Mutating an antibody Fv against a LytTR family domain

The target was a LytTR family DNA-binding domain-containing protein from Bacillota, possibly a single domain of it: MINFDDIVMFEKNSRAVNLYTKDHDIIKFYENFDDLDSRIPPNFFKTYKSYIVNLKLIHKVIPTSKSSLEIKFINFQESATLSK

The starting Fv, with heavy chain (HC) and light chain (LC) each numbered sequentially: VH: EVQLVESGGGLVQPGGSLRLSCAASGFTISTGLMHWVRQAPGKGLEWVSAISPKLGTTYYADSVKGRFTISRDNSKNTLYLQMNSLRAEDTAVYYCARPPPSNPRGGWLFAVWGQGTLVTVSS VL: DIQMTQSPSSLSASVGDRVTITCQASQDIWDELNWYQQKPGKAPKLLIYDATKLHTGVPSRFSGSGSGTDFTFTISSLQPEDIATYYCQQTERRNVTFGQGTKVEIK

In silico complex, binder last:
Amino acid sequence: MINFDDIVMFEKNSRAVNLYTKDHDIIKFYENFDDLDSRIPPNFFKTYKSYIVNLKLIHKVIPTSKSSLEIKFINFQESATLSK
Amino acid sequence: EVQLVESGGGLVQPGGSLRLSCAASGFTISTGLMHWVRQAPGKGLEWVSAISPKLGTTYYADSVKGRFTISRDNSKNTLYLQMNSLRAEDTAVYYCARPPPSNPRGGWLFAVWGQGTLVTVSS
Amino acid sequence: DIQMTQSPSSLSASVGDRVTITCQASQDIWDELNWYQQKPGKAPKLLIYDATKLHTGVPSRFSGSGSGTDFTFTISSLQPEDIATYYCQQTERRNVTFGQGTKVEIK
Repeated sequence: MINFDDIVMFEKNSRAVNLYTKDHDIIKFYENFDDLDSRIPPNFFKTYKSYIVNLKLIHKVIPTSKSSLEIKFINFQESATLSK
Repeated sequence: EVQLVESGGGLVQPGGSLRLSCAASGFTISTGLMHWVRQAPGKGLEWVSAISPKLGTTYYADSVKGRFTISRDNSKNTLYLQMNSLRAEDTAVYYCARPPPSNPRGGWLFAVWGQGTLVTVSS
Repeated sequence: DIQMTQSPSSLSASVGDRVTITCQASQDIWDELNWYQQKPGKAPKLLIYDATKLHTGVPSRFSGSGSGTDFTFTISSLQPEDIATYYCQQTERRNVTFGQGTKVEIK
């Protein structure tokens, strides 16, 4: 069982979802991203298509282009992309 | 008081195997990432492998994937590196390392190191 | 992979001198840059993390600066016990990488 507070982000990779934890675990499962987004706490935010991020764990938000940002997390090497 | 002590290094022929151990004291190895980092004689540092604290998710450098297996035994508070199909380029001092005690979940920052154990792969 | 290039490869300086080592990343790593000291025959020791922050117990003569791709490590007044090889390390990506090292010697 994984507490929501320990989840850093969900990443959509083809048909799979990769769940990344604060303890650097990666858990793969299959689910529609919109369905997933509807069932998780409001401190999670869906980016354009590829990520659902835990707002509580964001360390920095870095401009990468006119229309996109890179989201870096506290004590974590993986990142997410936020589009307009 | 936090200590890491590596053992199991030695001389081995190419194609051979060794298992390294890293005994931890002063902290519980299942509370943060644990790492192996190596240094070839006269060369710089190369990260080799990591294992996560809870589910044991493993990470490997490309140079060792498929040949090395990181593991731990929480009851013995000991980290392991099983090295198979050894090559001359695997010759190095192998260190175990961990993140700062104040931030045991802090990634790939190596604040605590063991003394290292030498692995020599030679005919 | 992110490649880290240190300059110089080696240097000699006198006790009391200001010593400067640079580290360049092959791509933007923001502040995810750390510095280690390794004395001969010993394990590395963390000195500086997140480009500028001193690790606990590290003397204040050591400092770091920079962001992005260009980073500087400084020893304000070189001491005899500072003879070592110094390594930078990026932690921006999971496949962490080290610079090739800078050997510091006393004249």

All structures and outcomes here came from computer prediction, and none was measured at the bench.

The first step changed HC Ser52 to Thr and HC Arg105 to Tyr. Predicted binding was essentially unchanged. Thr52 kept serine's hydrogen bond to target Asp25, and Tyr105 lay against target Lys22 and Asp23, where arginine had only grazed target Asn75. Losses elsewhere, including a backbone hydrogen bond from LC Glu92 to target Lys72, may have offset this. The starting design remained the template.

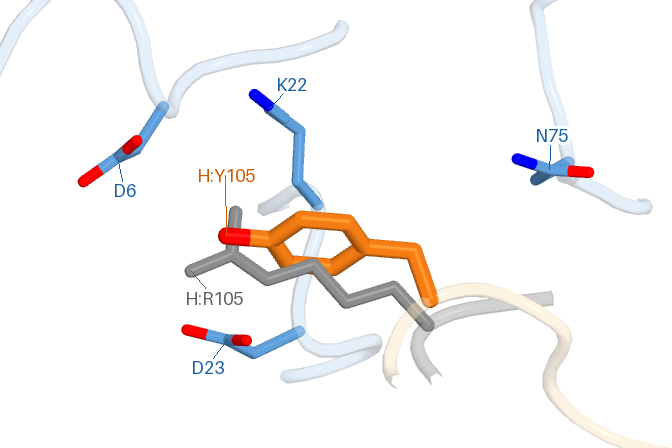
HC Arg105 to Tyr near target Lys22 and Asp23, with the old side chain gray, the new one orange and target residues blue. Here and below, any dashes link polar atoms that lie close in one sampled model; the discussion ignores those that don't recur across predictions.

Next, HC Gly56 to Asp was paired with HC Thr57 to Lys. The pair is expected to reduce affinity greatly, and the complex could not be modelled reliably. Thr57 had hydrogen-bonded to target Asp25, with Gly56 close by. Removing that hydroxyl while bringing an acid near Asp25 probably disrupted the site.

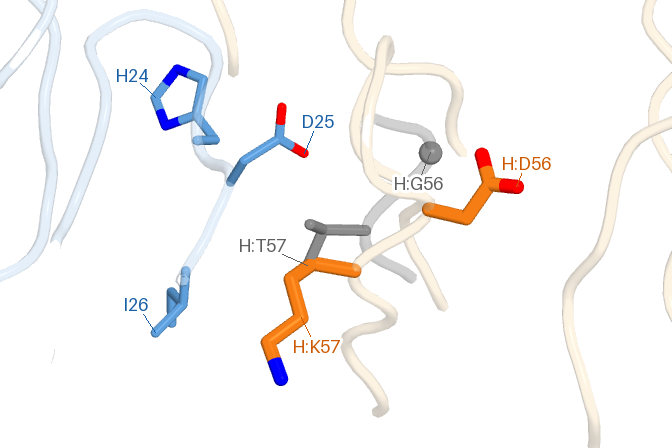
HC Gly56 to Asp and Thr57 to Lys beside target His24, Asp25 and Ile26.

With HC Leu33 to His and HC Gly56 to Asn, predicted binding fell sharply, leaving no dependable placement of the Fv. Leu33 had given target His24 a nonpolar surface to rest on. A polar ring may serve less well, or position 56 may have little room for a side chain.

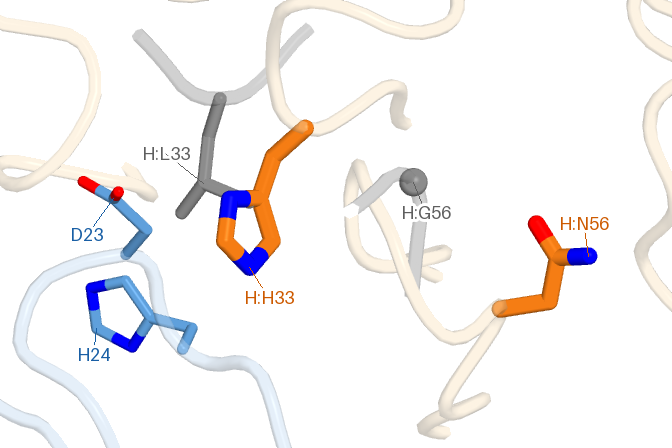
HC Leu33 to His and Gly56 to Asn near target Asp23 and His24.

The fourth step combined HC Leu33 to Asn, Ser52 to Arg, Asn103 to Phe and Gly106 to Asp. Predicted binding was greatly reduced, with no trustworthy structure. Positions 103 and 106 had only brushed target Asn75, so the likelier causes were losing leucine's contact with target His24 and forcing arginine into serine's small space beside target Asp25.

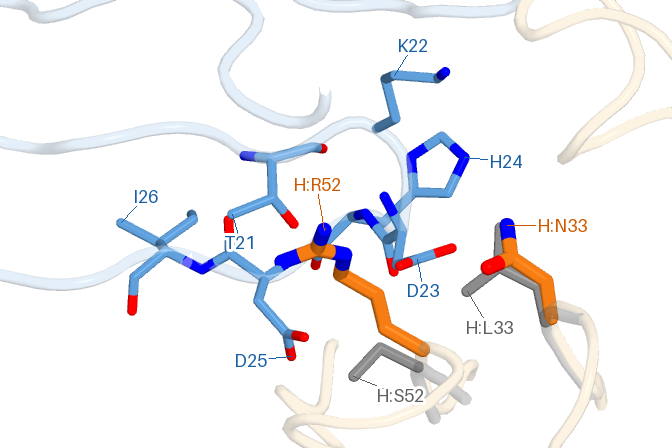
HC Ser52 to Arg and Leu33 to Asn, laid onto the earlier design's pose, with target Thr21 through Ile26.

HC Ser52 to Thr then came with HC Asn103 to Asp, HC Arg105 to Asp and LC Arg94 to Ile. This set is expected to reduce affinity severely, and its binding mode was uncertain. Isoleucine could not replace Arg94's salt bridge to target Glu78, and the new aspartates may have been repelled by an already acidic surface.

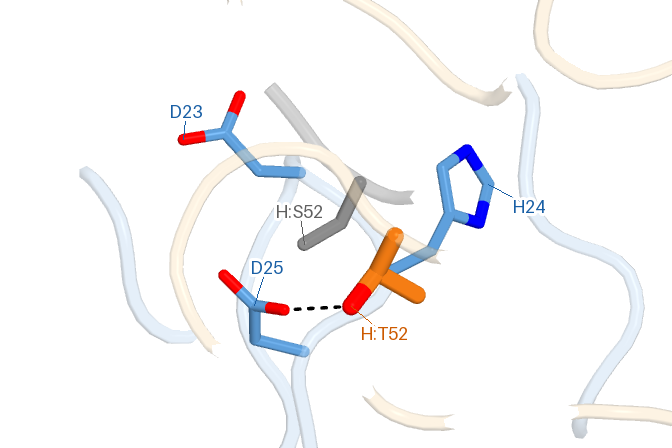
HC Ser52 to Thr beside target Asp23, His24 and Asp25.

The sixth step made HC Leu55 to Val, HC Trp108 to Phe, LC Trp30 to Tyr and LC Glu92 to Asp. Predicted binding improved. Val55 still met target Asp25 and Ile27, Phe108 still lay against target His24 and Gln77, and Asp92 kept the salt bridge to target Lys72. Tyr30 touched target Lys60 as well as Ile62. HC Lys54 gained a backbone hydrogen bond to Asp25, though HC Thr57 lost its bond to that residue. Smaller side chains of similar chemistry may have let the loops settle better. All four were carried into the new template.

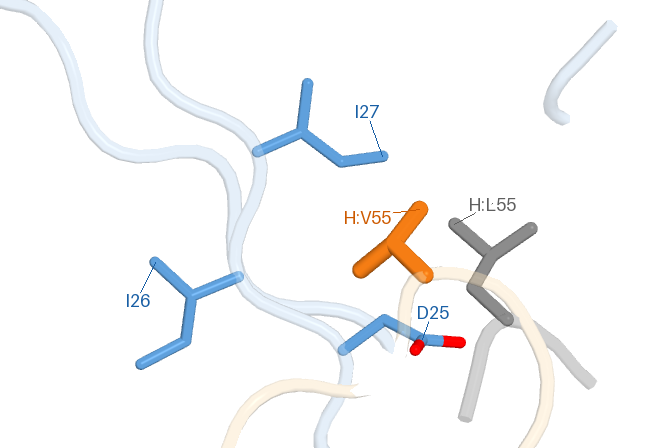
HC Leu55 to Val with target Asp25, Ile26 and Ile27.

HC Val55 to Arg with LC Arg93 to Glu lowered predicted binding drastically, and no convincing complex emerged. Arginine put a charge where valine had covered the nonpolar target Ile27. Glu93 turned a salt bridge with target Glu70 into a likely repulsion.

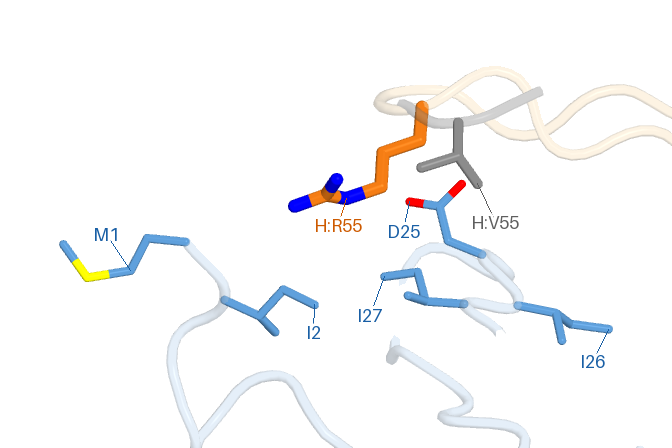
HC Val55 to Arg near target Met1, Ile2, Asp25 and Ile27.

The eighth step brought HC Lys54 to Tyr, HC Val55 to Ile, HC Phe108 to Ile and LC Asp31 to Glu. Predicted binding was reduced. Ile55 kept valine's contacts, but Tyr54 gave up the salt bridge to target Asp23, and Ile108 no longer reached target His24. Glu31 traded a salt bridge with target Lys60 for a hydrogen bond to target His59. The lost charge pairs plausibly contributed.

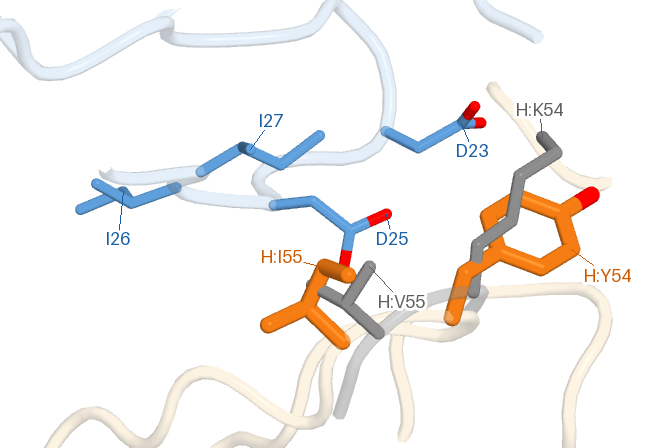
HC Val55 to Ile and Lys54 to Tyr with target Asp23, Asp25 and Ile27.

Changing HC Thr57 to Gly and HC Gly107 to Ala is expected to reduce affinity substantially, and the Fv could not be placed with confidence. In this template Thr57 leaned on target Ile26 and hydrogen-bonded to its backbone, and glycine has no side chain to offer there. The added methyl at 107 may also have crowded target His24.

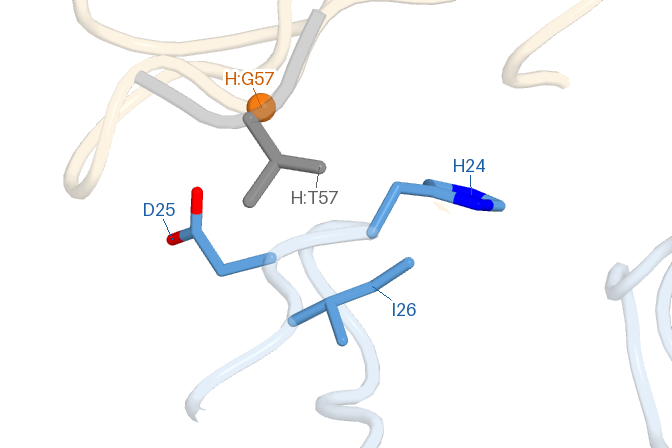
HC Thr57 to Gly beside target His24, Asp25 and Ile26.

The tenth step joined HC Ser52 to Thr with LC Tyr30 to Trp. Predicted binding dropped. This time Thr52 lost the hydrogen bond to target Asp25. Trp30 touched target Lys60 and Ile62 as tyrosine had, but neighboring LC Asp31 lost its salt bridge to Lys60, perhaps displaced by the larger ring.

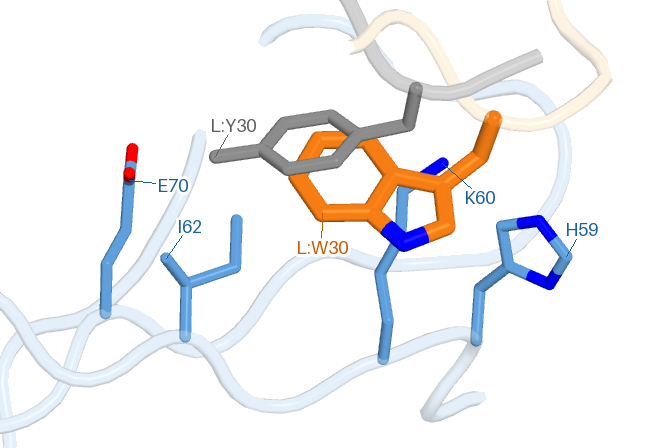
LC Tyr30 to Trp near target His59, Lys60 and Ile62.

HC Arg105 to Tyr, now with HC Gly106 to Arg, is expected to enhance affinity. Arg105 had by then formed salt bridges with target Asp6 and Asp23; tyrosine gave these up and settled against target Lys22 and Asp23. Arg106 lightly touched target Asn75, where glycine had made no stable contact. The contacts alone did not explain the gain, although Arg106 preserved the loop's positive charge, which the first step had not. Both mutations entered the template.

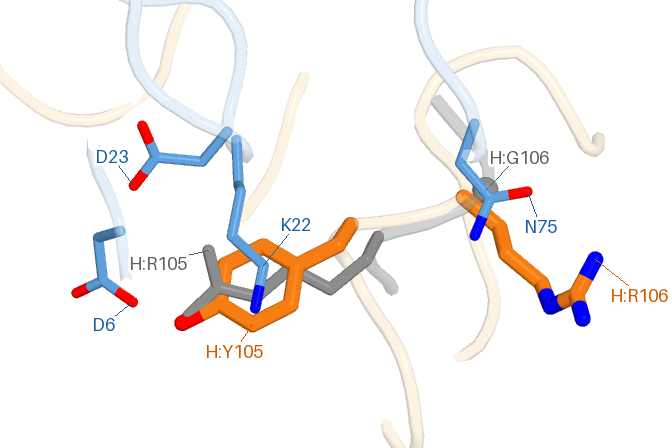
HC Arg105 to Tyr and Gly106 to Arg with target Asp6, Lys22, Asp23 and Asn75.

LC Thr91 to Gly and LC Asp92 to Asn together caused a large fall in predicted binding. Neutral Asn92 kept the backbone hydrogen bond to target Lys72 but lost the salt bridge. Gly91 lost the backbone bond to target Gln77, possibly because glycine loosened the loop.

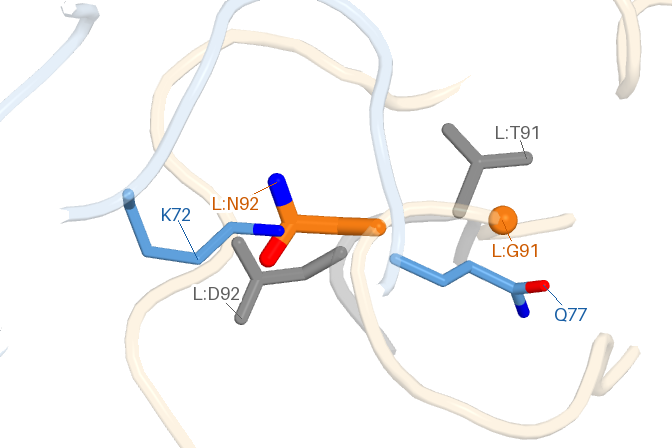
LC Thr91 to Gly and Asp92 to Asn with target Lys72 and Gln77.

After HC Tyr105 to Ile and HC Phe108 to His, predicted binding was much reduced. Ile105 made only glancing contacts where tyrosine had covered target Lys22 and Asp23. His108 gained a hydrogen bond to target Gln77 but left target His24. The new polar bond apparently could not make up for the lost ring contacts.

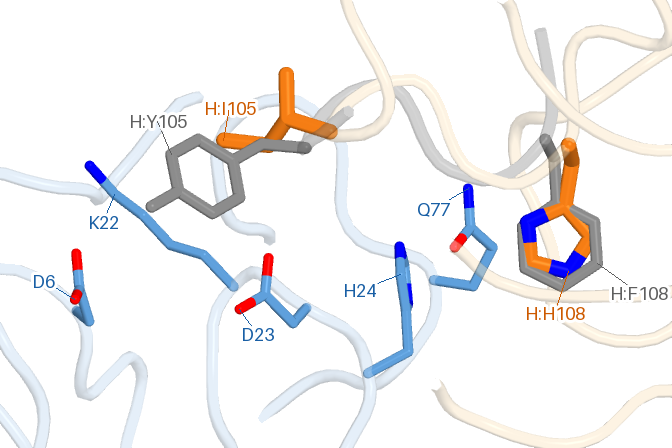
HC Tyr105 to Ile and Phe108 to His with target Lys22, Asp23, His24 and Gln77.

The next mutations, HC Tyr59 to Asn and LC Arg93 to Trp, are expected to reduce affinity strongly. The shorter Asn59 lost tyrosine's hydrogen bond to the backbone of target His24. Trp93 rested on target Glu70 without a salt bridge. It removed a positive charge from beside target Lys72, but any relief seemed to be outweighed.

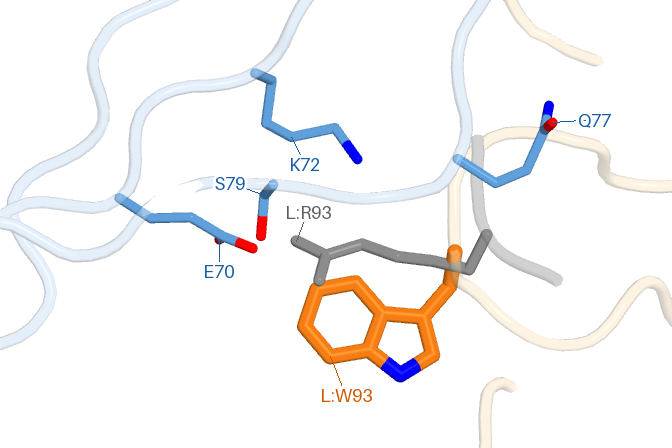
LC Arg93 to Trp with target Glu70, Lys72, Gln77 and Ser79.

HC Ser52 to Gly with LC Tyr30 to Asp improved predicted binding. Gly52 gave up serine's hydrogen bond to target Asp25, but HC Gly56 and Thr57 gained backbone bonds to that residue, and Thr57 regained its side-chain bond. The freed space may have let the loop close around Asp25. Asp30 exchanged ring contacts with target Lys60 and Ile62 for a salt bridge to Lys60 and a hydrogen bond to target His59. The template took both mutations.

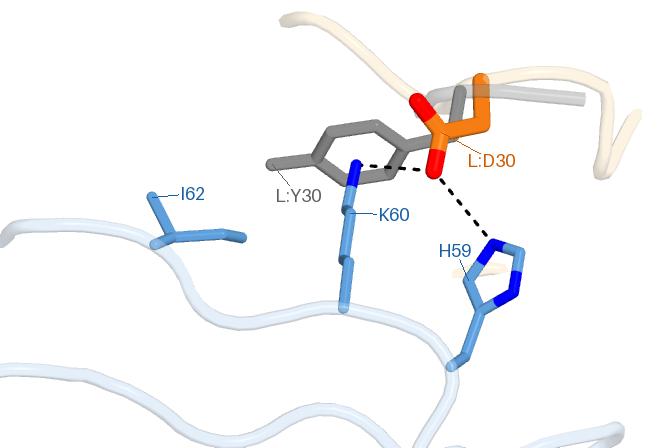
LC Tyr30 to Asp with target His59, Lys60 and Ile62.

The sixteenth step made HC Val55 to Leu, HC Tyr105 to Ser, HC Phe108 to Trp and LC Asp30 to Trp. Predicted binding was heavily reduced. Leu55 matched valine's contacts, while Ser105 kept a backbone bond to target His24 but vacated target Lys22 and Asp23. Trp108 hydrogen-bonded to target Gln77 and lost His24. Trp30 returned to target Ile62, giving up the polar bonds to target His59 and Lys60.

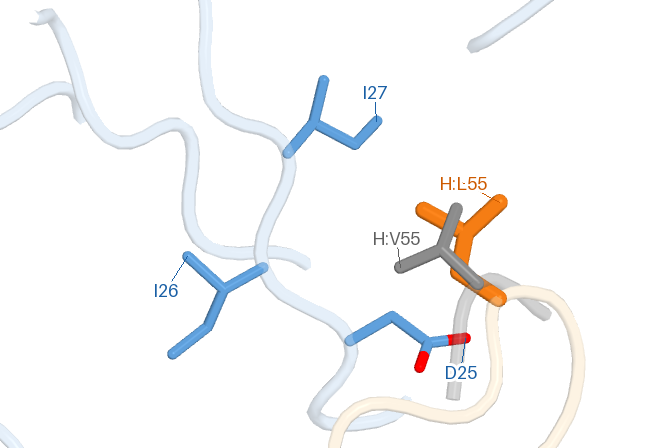
HC Val55 to Leu with target Asp25, Ile26 and Ile27.

HC Val55 to Phe, HC Phe108 to Trp, LC Asp30 to Trp and LC Thr91 to Asp are together expected to reduce affinity. Phe55 additionally reached target Ile2, and Trp108 and Asp91 kept their predecessors' contacts. The visible loss was again Asp30's bonds to target His59 and Lys60. The milder drop than in the previous step may reflect keeping HC Tyr105.

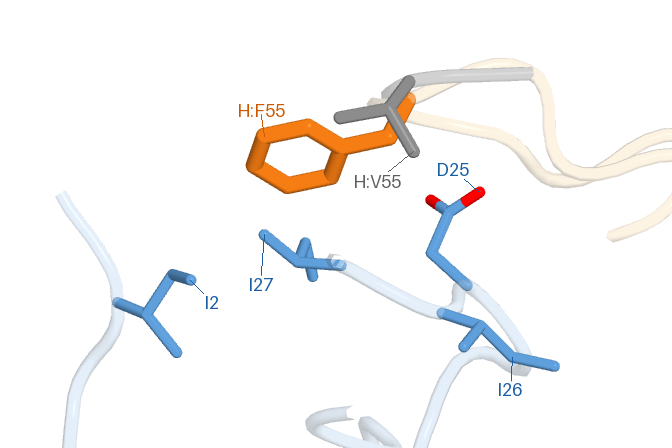
HC Val55 to Phe with target Ile2, Asp25, Ile26 and Ile27.

The best design was the template from the fifteenth step, with a confidently modelled interface and predicted binding greatly improved over the start. It carried HC Gly52, Val55, Tyr105, Arg106 and Phe108, and LC Asp30 and Asp92: VH: EVQLVESGGGLVQPGGSLRLSCAASGFTISTGLMHWVRQAPGKGLEWVSAIGPKVGTTYYADSVKGRFTISRDNSKNTLYLQMNSLRAEDTAVYYCARPPPSNPYRGFLFAVWGQGTLVTVSS VL: DIQMTQSPSSLSASVGDRVTITCQASQDIDDELNWYQQKPGKAPKLLIYDATKLHTGVPSRFSGSGSGTDFTFTISSLQPEDIATYYCQQTDRRNVTFGQGTKVEIK

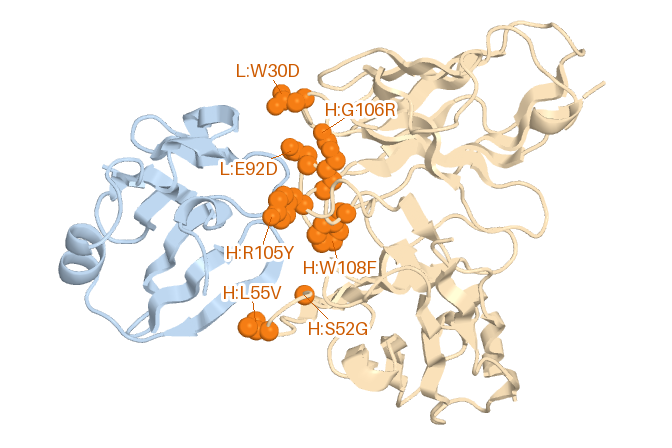
The whole final complex, target pale blue and binder pale orange, with side chains that differ from the start as orange spheres.

Since no mutation was tried alone, preferences at single positions are inferences. The predictions favor a binder that grips target Lys22 through Ile27, with HC residues 54 to 57 hydrogen-bonding around Asp25. That loop suits glycine at HC 52 and 56, lysine at 54 for target Asp23, a compact nonpolar residue at 55 for target Ile27, threonine at 57, and tyrosine at 59 to reach the target backbone. HC Leu33 and Phe108 cover target His24, while Tyr105, accompanied by Arg106, covers target Lys22 and Asp23.

On the light chain, the predictions favor matched charges: Asp30 for target Lys60, Asp92 for target Lys72, Arg93 for target Glu70 and Arg94 for target Glu78, with Thr91 holding a backbone bond to target Gln77. They disfavor breaking those pairs, crowding Asp25, adding acids near the target's acidic residues, putting polar residues at HC 33, and replacing the HC 105 and 108 rings with small or aliphatic side chains. Extra bulk, such as tryptophan at LC 30, brought no predicted benefit in the combinations tried.